A tyrosine stands out on one helix of the target, offering a binder both an aromatic face and a hydroxyl group. The target is an HTH domain-containing protein from Eubacterium, and its partner here is a 93-residue minibinder. All structures and binding outcomes below are computed, not measured, and may be mistaken.

Target sequence: MSRYNKIHRILDIFYMGLNDKYFSTQELSYKYNVSKKTVSRDINEIRSFLSEYRDIIGNAEIVYDRKKQKYHMVYYDYSVQSHSSTCDE

Starting binder, the first running best: SEEFDAILAVIEALVASGGADRVEVEKHGFLLTVRFDPEREIAYVTAERDGRRATGRVPVSEETYRNVAEDPADHFLLGLHYGFFNLIREVLQ

Folding the sequences together gives this model.
Amino acid sequence: MSRYNKIHRILDIFYMGLNDKYFSTQELSYKYNVSKKTVSRDINEIRSFLSEYRDIIGNAEIVYDRKKQKYHMVYYDYSVQSHSSTCDE
Amino acid sequence: SEEFDAILAVIEALVASGGADRVEVEKHGFLLTVRFDPEREIAYVTAERDGRRATGRVPVSEETYRNVAEDPADHFLLGLHYGFFNLIREVLQ
């Protein structure tokens, strides 16, 4: 029996983010049987954690993709792409 | 998923123990361990599968660790989740 109450809801959402899944407040509200407002608070809690723990996690954020109308995690440690190519033209 | 179920199981065991110094679960072929060092204030995390082993550390105050069961310690639990997620990917390679 999977439990999506209180504590486990935030852990489940974070796991989806870590696996590069897209998610919306409507989908999660239905999945966990809670209000969209509750899901928004959960997402903001994870955002707060990501901001606080950058030394461990690196530069990660949960962002909203307007085209898909969903949230997902984005990582910003890839600024090196232009430095490591065949030439830095 | 099997990886998330294993991570959830060790977190649940930790919460149920009230922050015991050592917690270990085996689920879906993963052996997951948390060992707290109160002097250094570090939770050492370990994942093992099929003879492959990976370890990590999650900083945490003793007060937060010992109170994990009474109120959600959401940032520490998220930190544990992240730690185990990376260790599990490492042992699955």

Round 1. Binder Leu8, in helix 1, rests against target His8. Binder His75, in helix 3, contacts target Ser48 and Phe49 and hydrogen-bonds to Glu52. What is your call on Leu8Val/His75Arg: keep, cut, or indifferent?

Prediction: Cut; modelled binding worsens sharply. Val8 only grazes target Leu11, while Arg75 meets target Phe49 and Tyr53 and forms a salt bridge with Glu52. Neither mutation can be blamed alone.

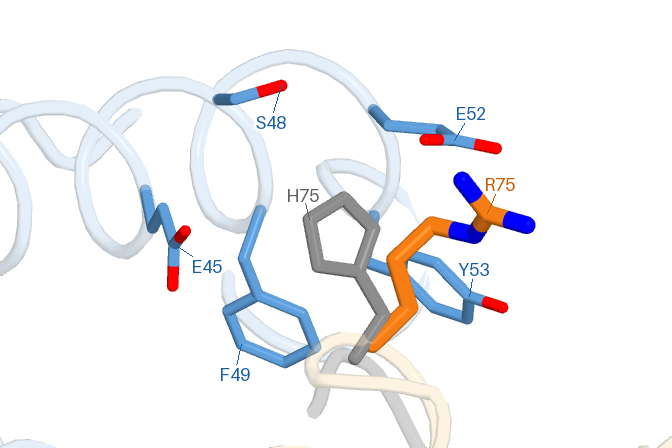
His75Arg near target Phe49, Glu52 and Tyr53, with the old side chain gray, the new one orange and target residues blue. The close-ups each come from a single predicted structure, whose polar contacts are dashed; the text counts only contacts that most of the models share.

Round 2. Binder Gly79, in helix 3, scarcely reaches target Phe49. You need a binder at least as good as the running best. Does Gly79Val clear that bar?

Prediction: Yes, it is expected to surpass it, and Val79 carries forward. Its branched side chain lies against target Phe49 and Tyr53, probably filling a hydrophobic gap.

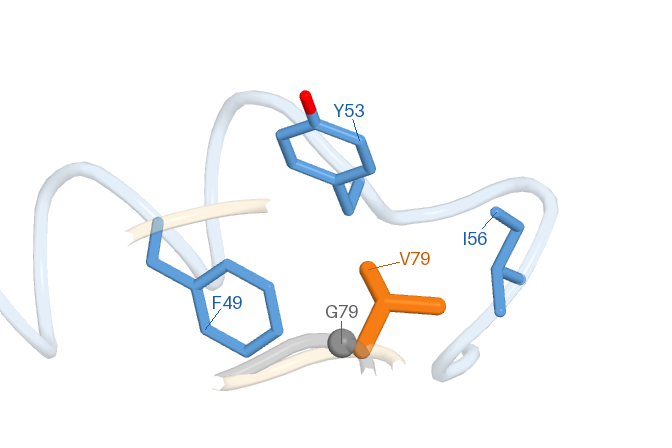
Gly79Val with target Phe49, Tyr53 and Ile56.

Round 3. Binder Leu78, in helix 3, nestles among target Ile10, Phe14 and Phe49. True or false: compared with the running best, Leu78Arg changes binding very little.

Prediction: False; computed binding deteriorates greatly. No reliable bound arrangement emerges, plausibly because burying a charge among nonpolar side chains is costly.

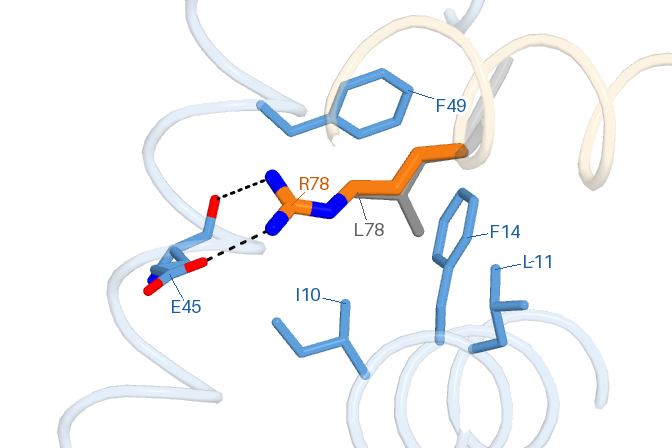
Leu78Arg with target Ile10, Phe14 and Phe49.

Round 4. Binder Phe4, in helix 1, lies across target Leu11, Asp12 and Tyr15. Would binding be better or worse after Phe4Ala?

Prediction: Much worse, as modelled. Ala4 reaches only target Tyr15, and binder His81 loses its hydrogen bond to the backbone of target Leu11. A methyl group apparently cannot replace the ring's broad surface.

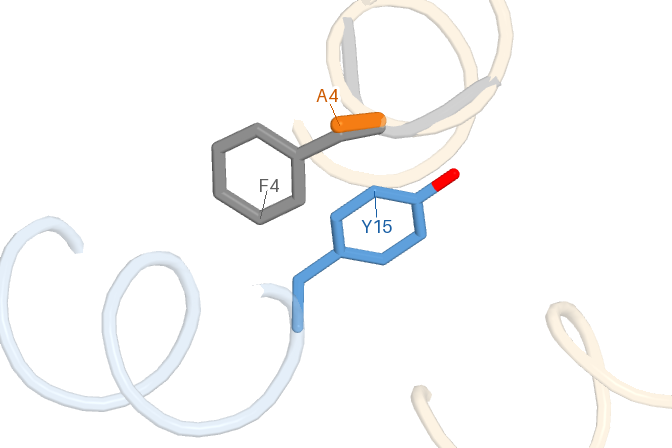
Phe4Ala with target Tyr15, the old binder laid onto the new pose.

Round 5. Binder Glu3, in helix 1, just brushes target Tyr15. Make a call on Glu3Val: keep, cut, or indifferent?

Prediction: Indifferent; predicted binding is flat, so Glu3 stays. Valine sits more fully against target Tyr15, but that contact seems to bring little net benefit.

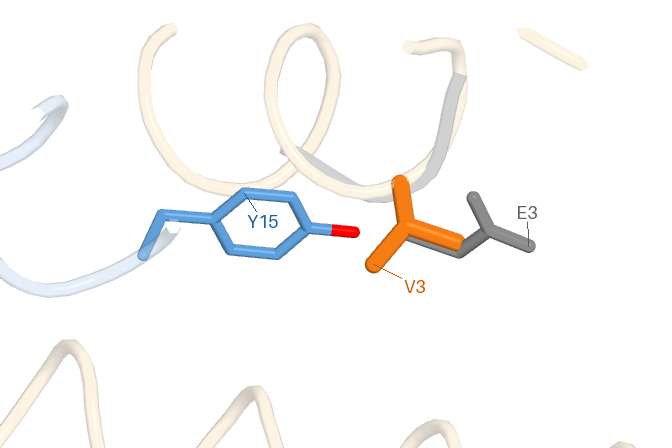
Glu3Val with target Tyr15, the old binder laid onto the new pose.

Round 6. Binder Ser1, in the opening loop, hydrogen-bonds to target Tyr15. Is the Ser1Ile variant at least as good as the running best?

Prediction: No, it is expected to fall short. Isoleucine only skims target Tyr15. The loss of serine's hydroxyl may outweigh the packing and hydrogen bond that binder Glu12 gains with target Tyr4.

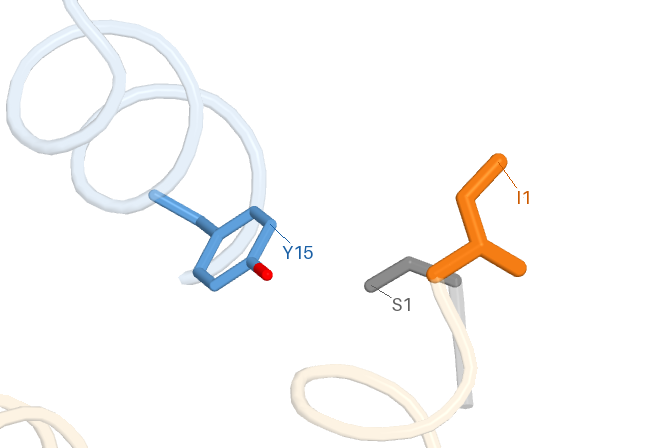
Ser1Ile with target Tyr15.

Round 7. Binder Leu78 still contacts target Ile10, Phe14 and Phe49. True or false: Leu78Ala makes little difference to binding.

Prediction: False; modelled binding falls steeply. Ala78 retains only target Phe49, probably leaving a cavity. Elsewhere, the binder gains hydrogen bonds to target Arg3 and Ile57, but its His75 leaves target Tyr53 and its His81 loses the bond to target Leu11.

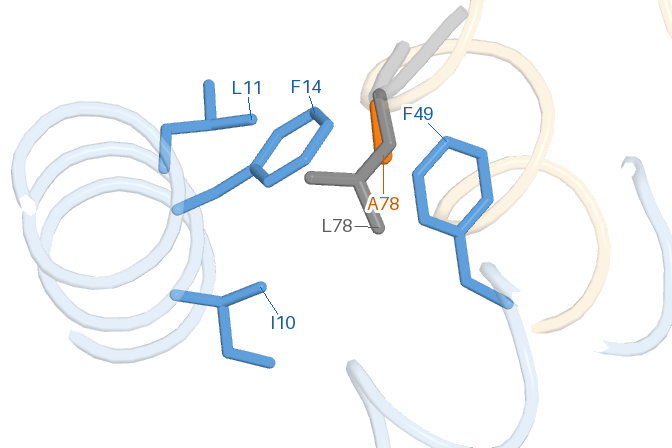
Leu78Ala with target Ile10, Phe14 and Phe49.

Round 8. In helix 1, binder Glu3 grazes target Tyr15 and binder Glu12 hydrogen-bonds to target His8. Would binding be better or worse after Glu3Pro/Glu12Ala?

Prediction: Far worse, as computed, with no dependable pose from which to read contacts. Proline might disturb the helix, but the two mutations' effects cannot be separated.

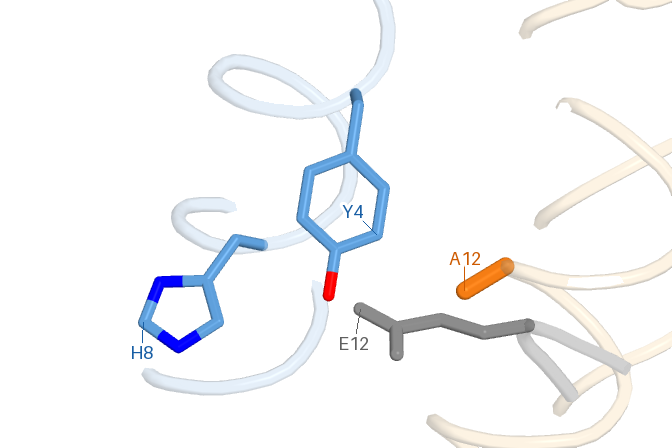
Glu12Ala with target Tyr4 and His8.

Round 9. Binder Tyr82, in helix 3, spans target Phe14, Leu18, Ile56 and Ile57. Your call on Tyr82Met: keep, cut, or indifferent?

Prediction: Cut; expected binding is much weaker. Methionine keeps target Phe14 and Ile57 but loses Leu18 and Ile56, suggesting that a broad ring covers this patch better than a slender, flexible chain.

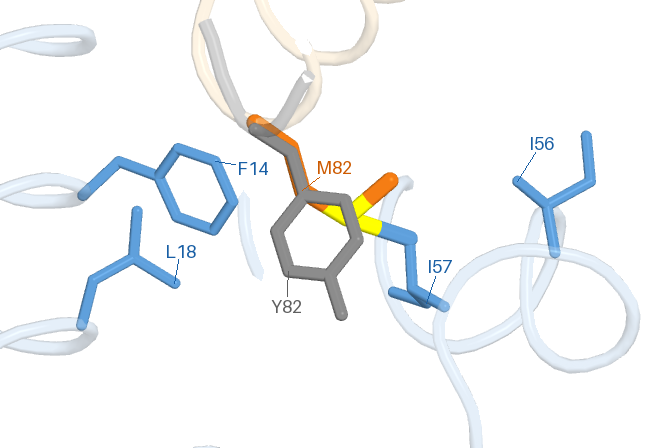
Tyr82Met with target Phe14, Leu18, Ile56 and Ile57.

Round 10. Binder His75 touches target Ser48, Phe49 and Tyr53 and hydrogen-bonds to Glu52. With the running best as the bar, does His75Leu clear it?

Prediction: No, it is predicted to fall far short. Leucine holds only target Phe49 and Tyr53, and binder His81 loses its hydrogen bond to target Leu11. Leucine's shape may fit this partly polar surface poorly.

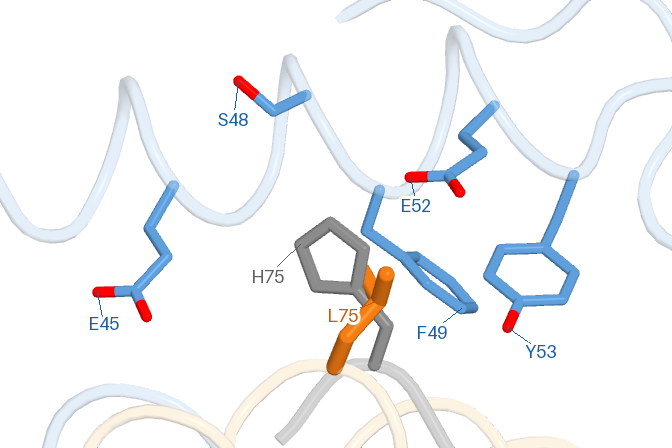
His75Leu with target Ser48, Phe49, Glu52 and Tyr53.

Round 11. Binder His81, in helix 3, contacts target Leu11, Phe14 and Tyr15 and hydrogen-bonds to that leucine's backbone. True or false: His81Phe changes binding very little.

Prediction: False; computed binding improves, and Phe81 joins the running best. It keeps the packing partners and adds target Leu18. In this hydrophobic setting, a larger nonpolar ring seems worth more than the hydrogen bond.

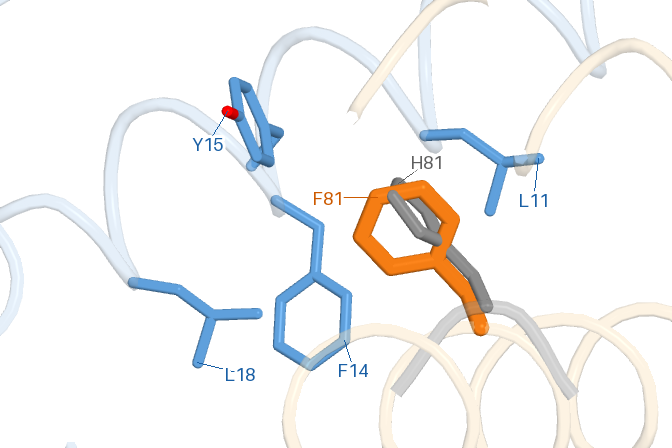
His81Phe with target Leu11, Phe14, Tyr15 and Leu18.

Round 12. Binder Ala54, in strand 4, makes no lasting contact with the target. Would binding be better or worse after Ala54Lys?

Prediction: Neither; it is expected to be similar, and Ala54 stays. Lysine finds no consistent partner either, which likely explains the indifference.

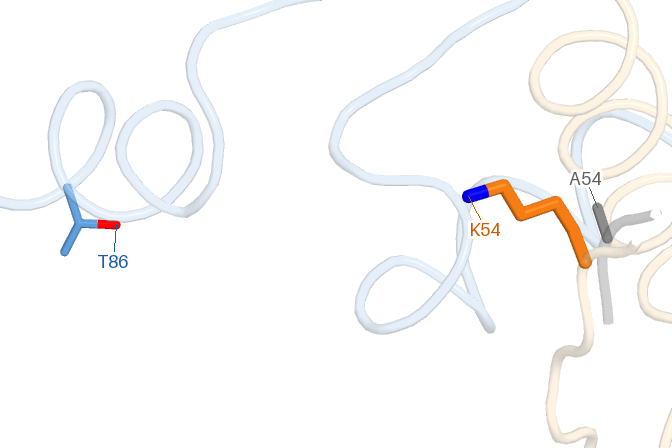
Ala54Lys with target Thr86.

Round 13. Binder Ile11, in helix 1, leans on target Leu11, while binder Glu90, in helix 3, has no regular target partner. Make a call on Ile11Trp/Glu90His: keep, cut, or indifferent?

Prediction: Cut; modelled binding worsens. Trp11 shifts to target Ile7, and His90 remains unengaged. Other binder residues gain contacts with target Leu11, Glu52 and Ile56, so the contacts do not readily explain the decline.

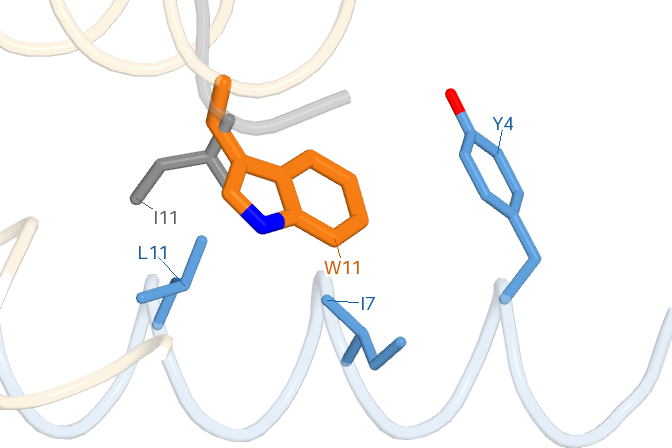
Ile11Trp with target Tyr4, Ile7 and Leu11.

Round 14. Binder Glu12 now lacks a stable target contact, while binder His75 touches target Phe49 and Tyr53 and hydrogen-bonds to Glu52. Does Glu12Leu/His75Phe at least match the running best?

Prediction: Yes, it is predicted to surpass it, and both mutations carry forward. Leu12 meets target Tyr4 and Ile7, and Phe75 lies along target Ser48, Phe49, Glu52 and Tyr53. Target Arg3 also gains salt bridges with binder Asp71 and Asp74 and a hydrogen bond to the backbone of binder Glu70. Added hydrophobic contact and a ring retained at position 75 may both help, but neither mutation is tested alone.

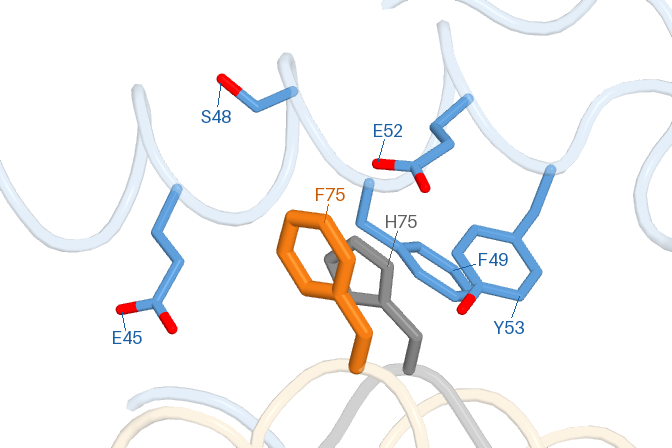
His75Phe with target Ser48, Phe49, Glu52 and Tyr53.

Round 15. In the updated binder, Leu78 sits against target Ile10, Phe14 and Phe49. True or false: Leu78Gly leaves binding nearly unchanged.

Prediction: False; computed binding deteriorates severely, and the binder cannot be placed with confidence. Glycine removes the side chain and tends to destabilize helices, either of which could contribute.

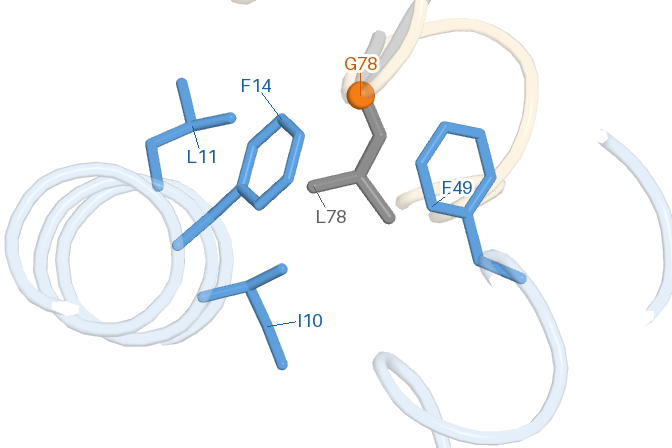
Leu78Gly with target Ile10, Phe14 and Phe49, the variant laid onto the earlier design's pose.

Round 16. Binder Asp71, in helix 3, forms a salt bridge with target Arg3. Would binding be better or worse after Asp71Tyr?

Prediction: Neither; modelled binding is similar, so Asp71 stays. Tyrosine rests against target Glu45 instead, perhaps offsetting the lost charge pair.

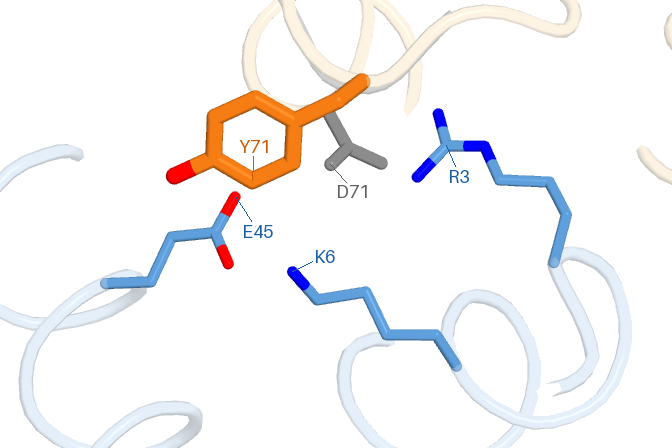
Asp71Tyr with target Arg3, Lys6 and Glu45.

The overall best design comes from round 14. It carries Glu12Leu/His75Phe/Gly79Val/His81Phe and is predicted to bind far better than the starting binder, with a confidently modelled interface.

Final sequence: SEEFDAILAVILALVASGGADRVEVEKHGFLLTVRFDPEREIAYVTAERDGRRATGRVPVSEETYRNVAEDPADFFLLVLFYGFFNLIREVLQ

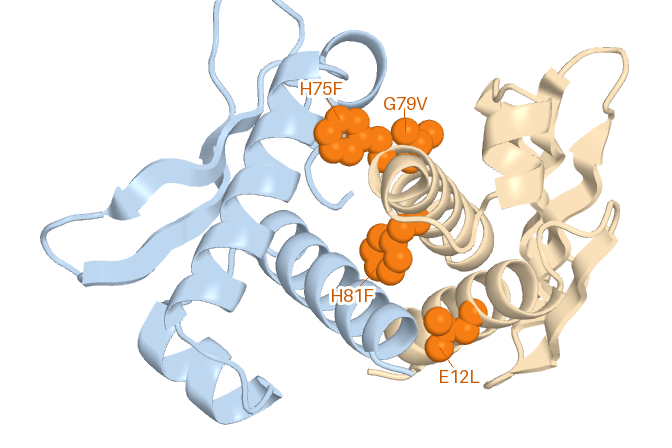
The whole final complex, with the target pale blue, the binder pale orange and side chains that differ from the start as orange spheres.

Against this target, the predictions favor a hydrophobic, ring-rich face on binder helix 3. Leu78 sits among target Ile10, Phe14 and Phe49, with Val79 adding nonpolar contact beside it. Binder Phe81 and Tyr82 cover target Phe14 and Leu18. At binder position 75, a flat ring appears to suit the surface around target Phe49 and Glu52, although phenylalanine's advantage is seen only together with binder Leu12. Near the binder's N-terminus, the predictions favor the large ring of Phe4 and the hydroxyl of Ser1, both directed at target Tyr15.

They argue against shrinking or charging binder Leu78, trading the rings at positions 4, 75 and 82 for the nonaromatic side chains tried, and putting isoleucine at position 1. Separate changes at binder positions 3, 54 and 71 make little predicted difference, so a new contact is no guarantee of a gain.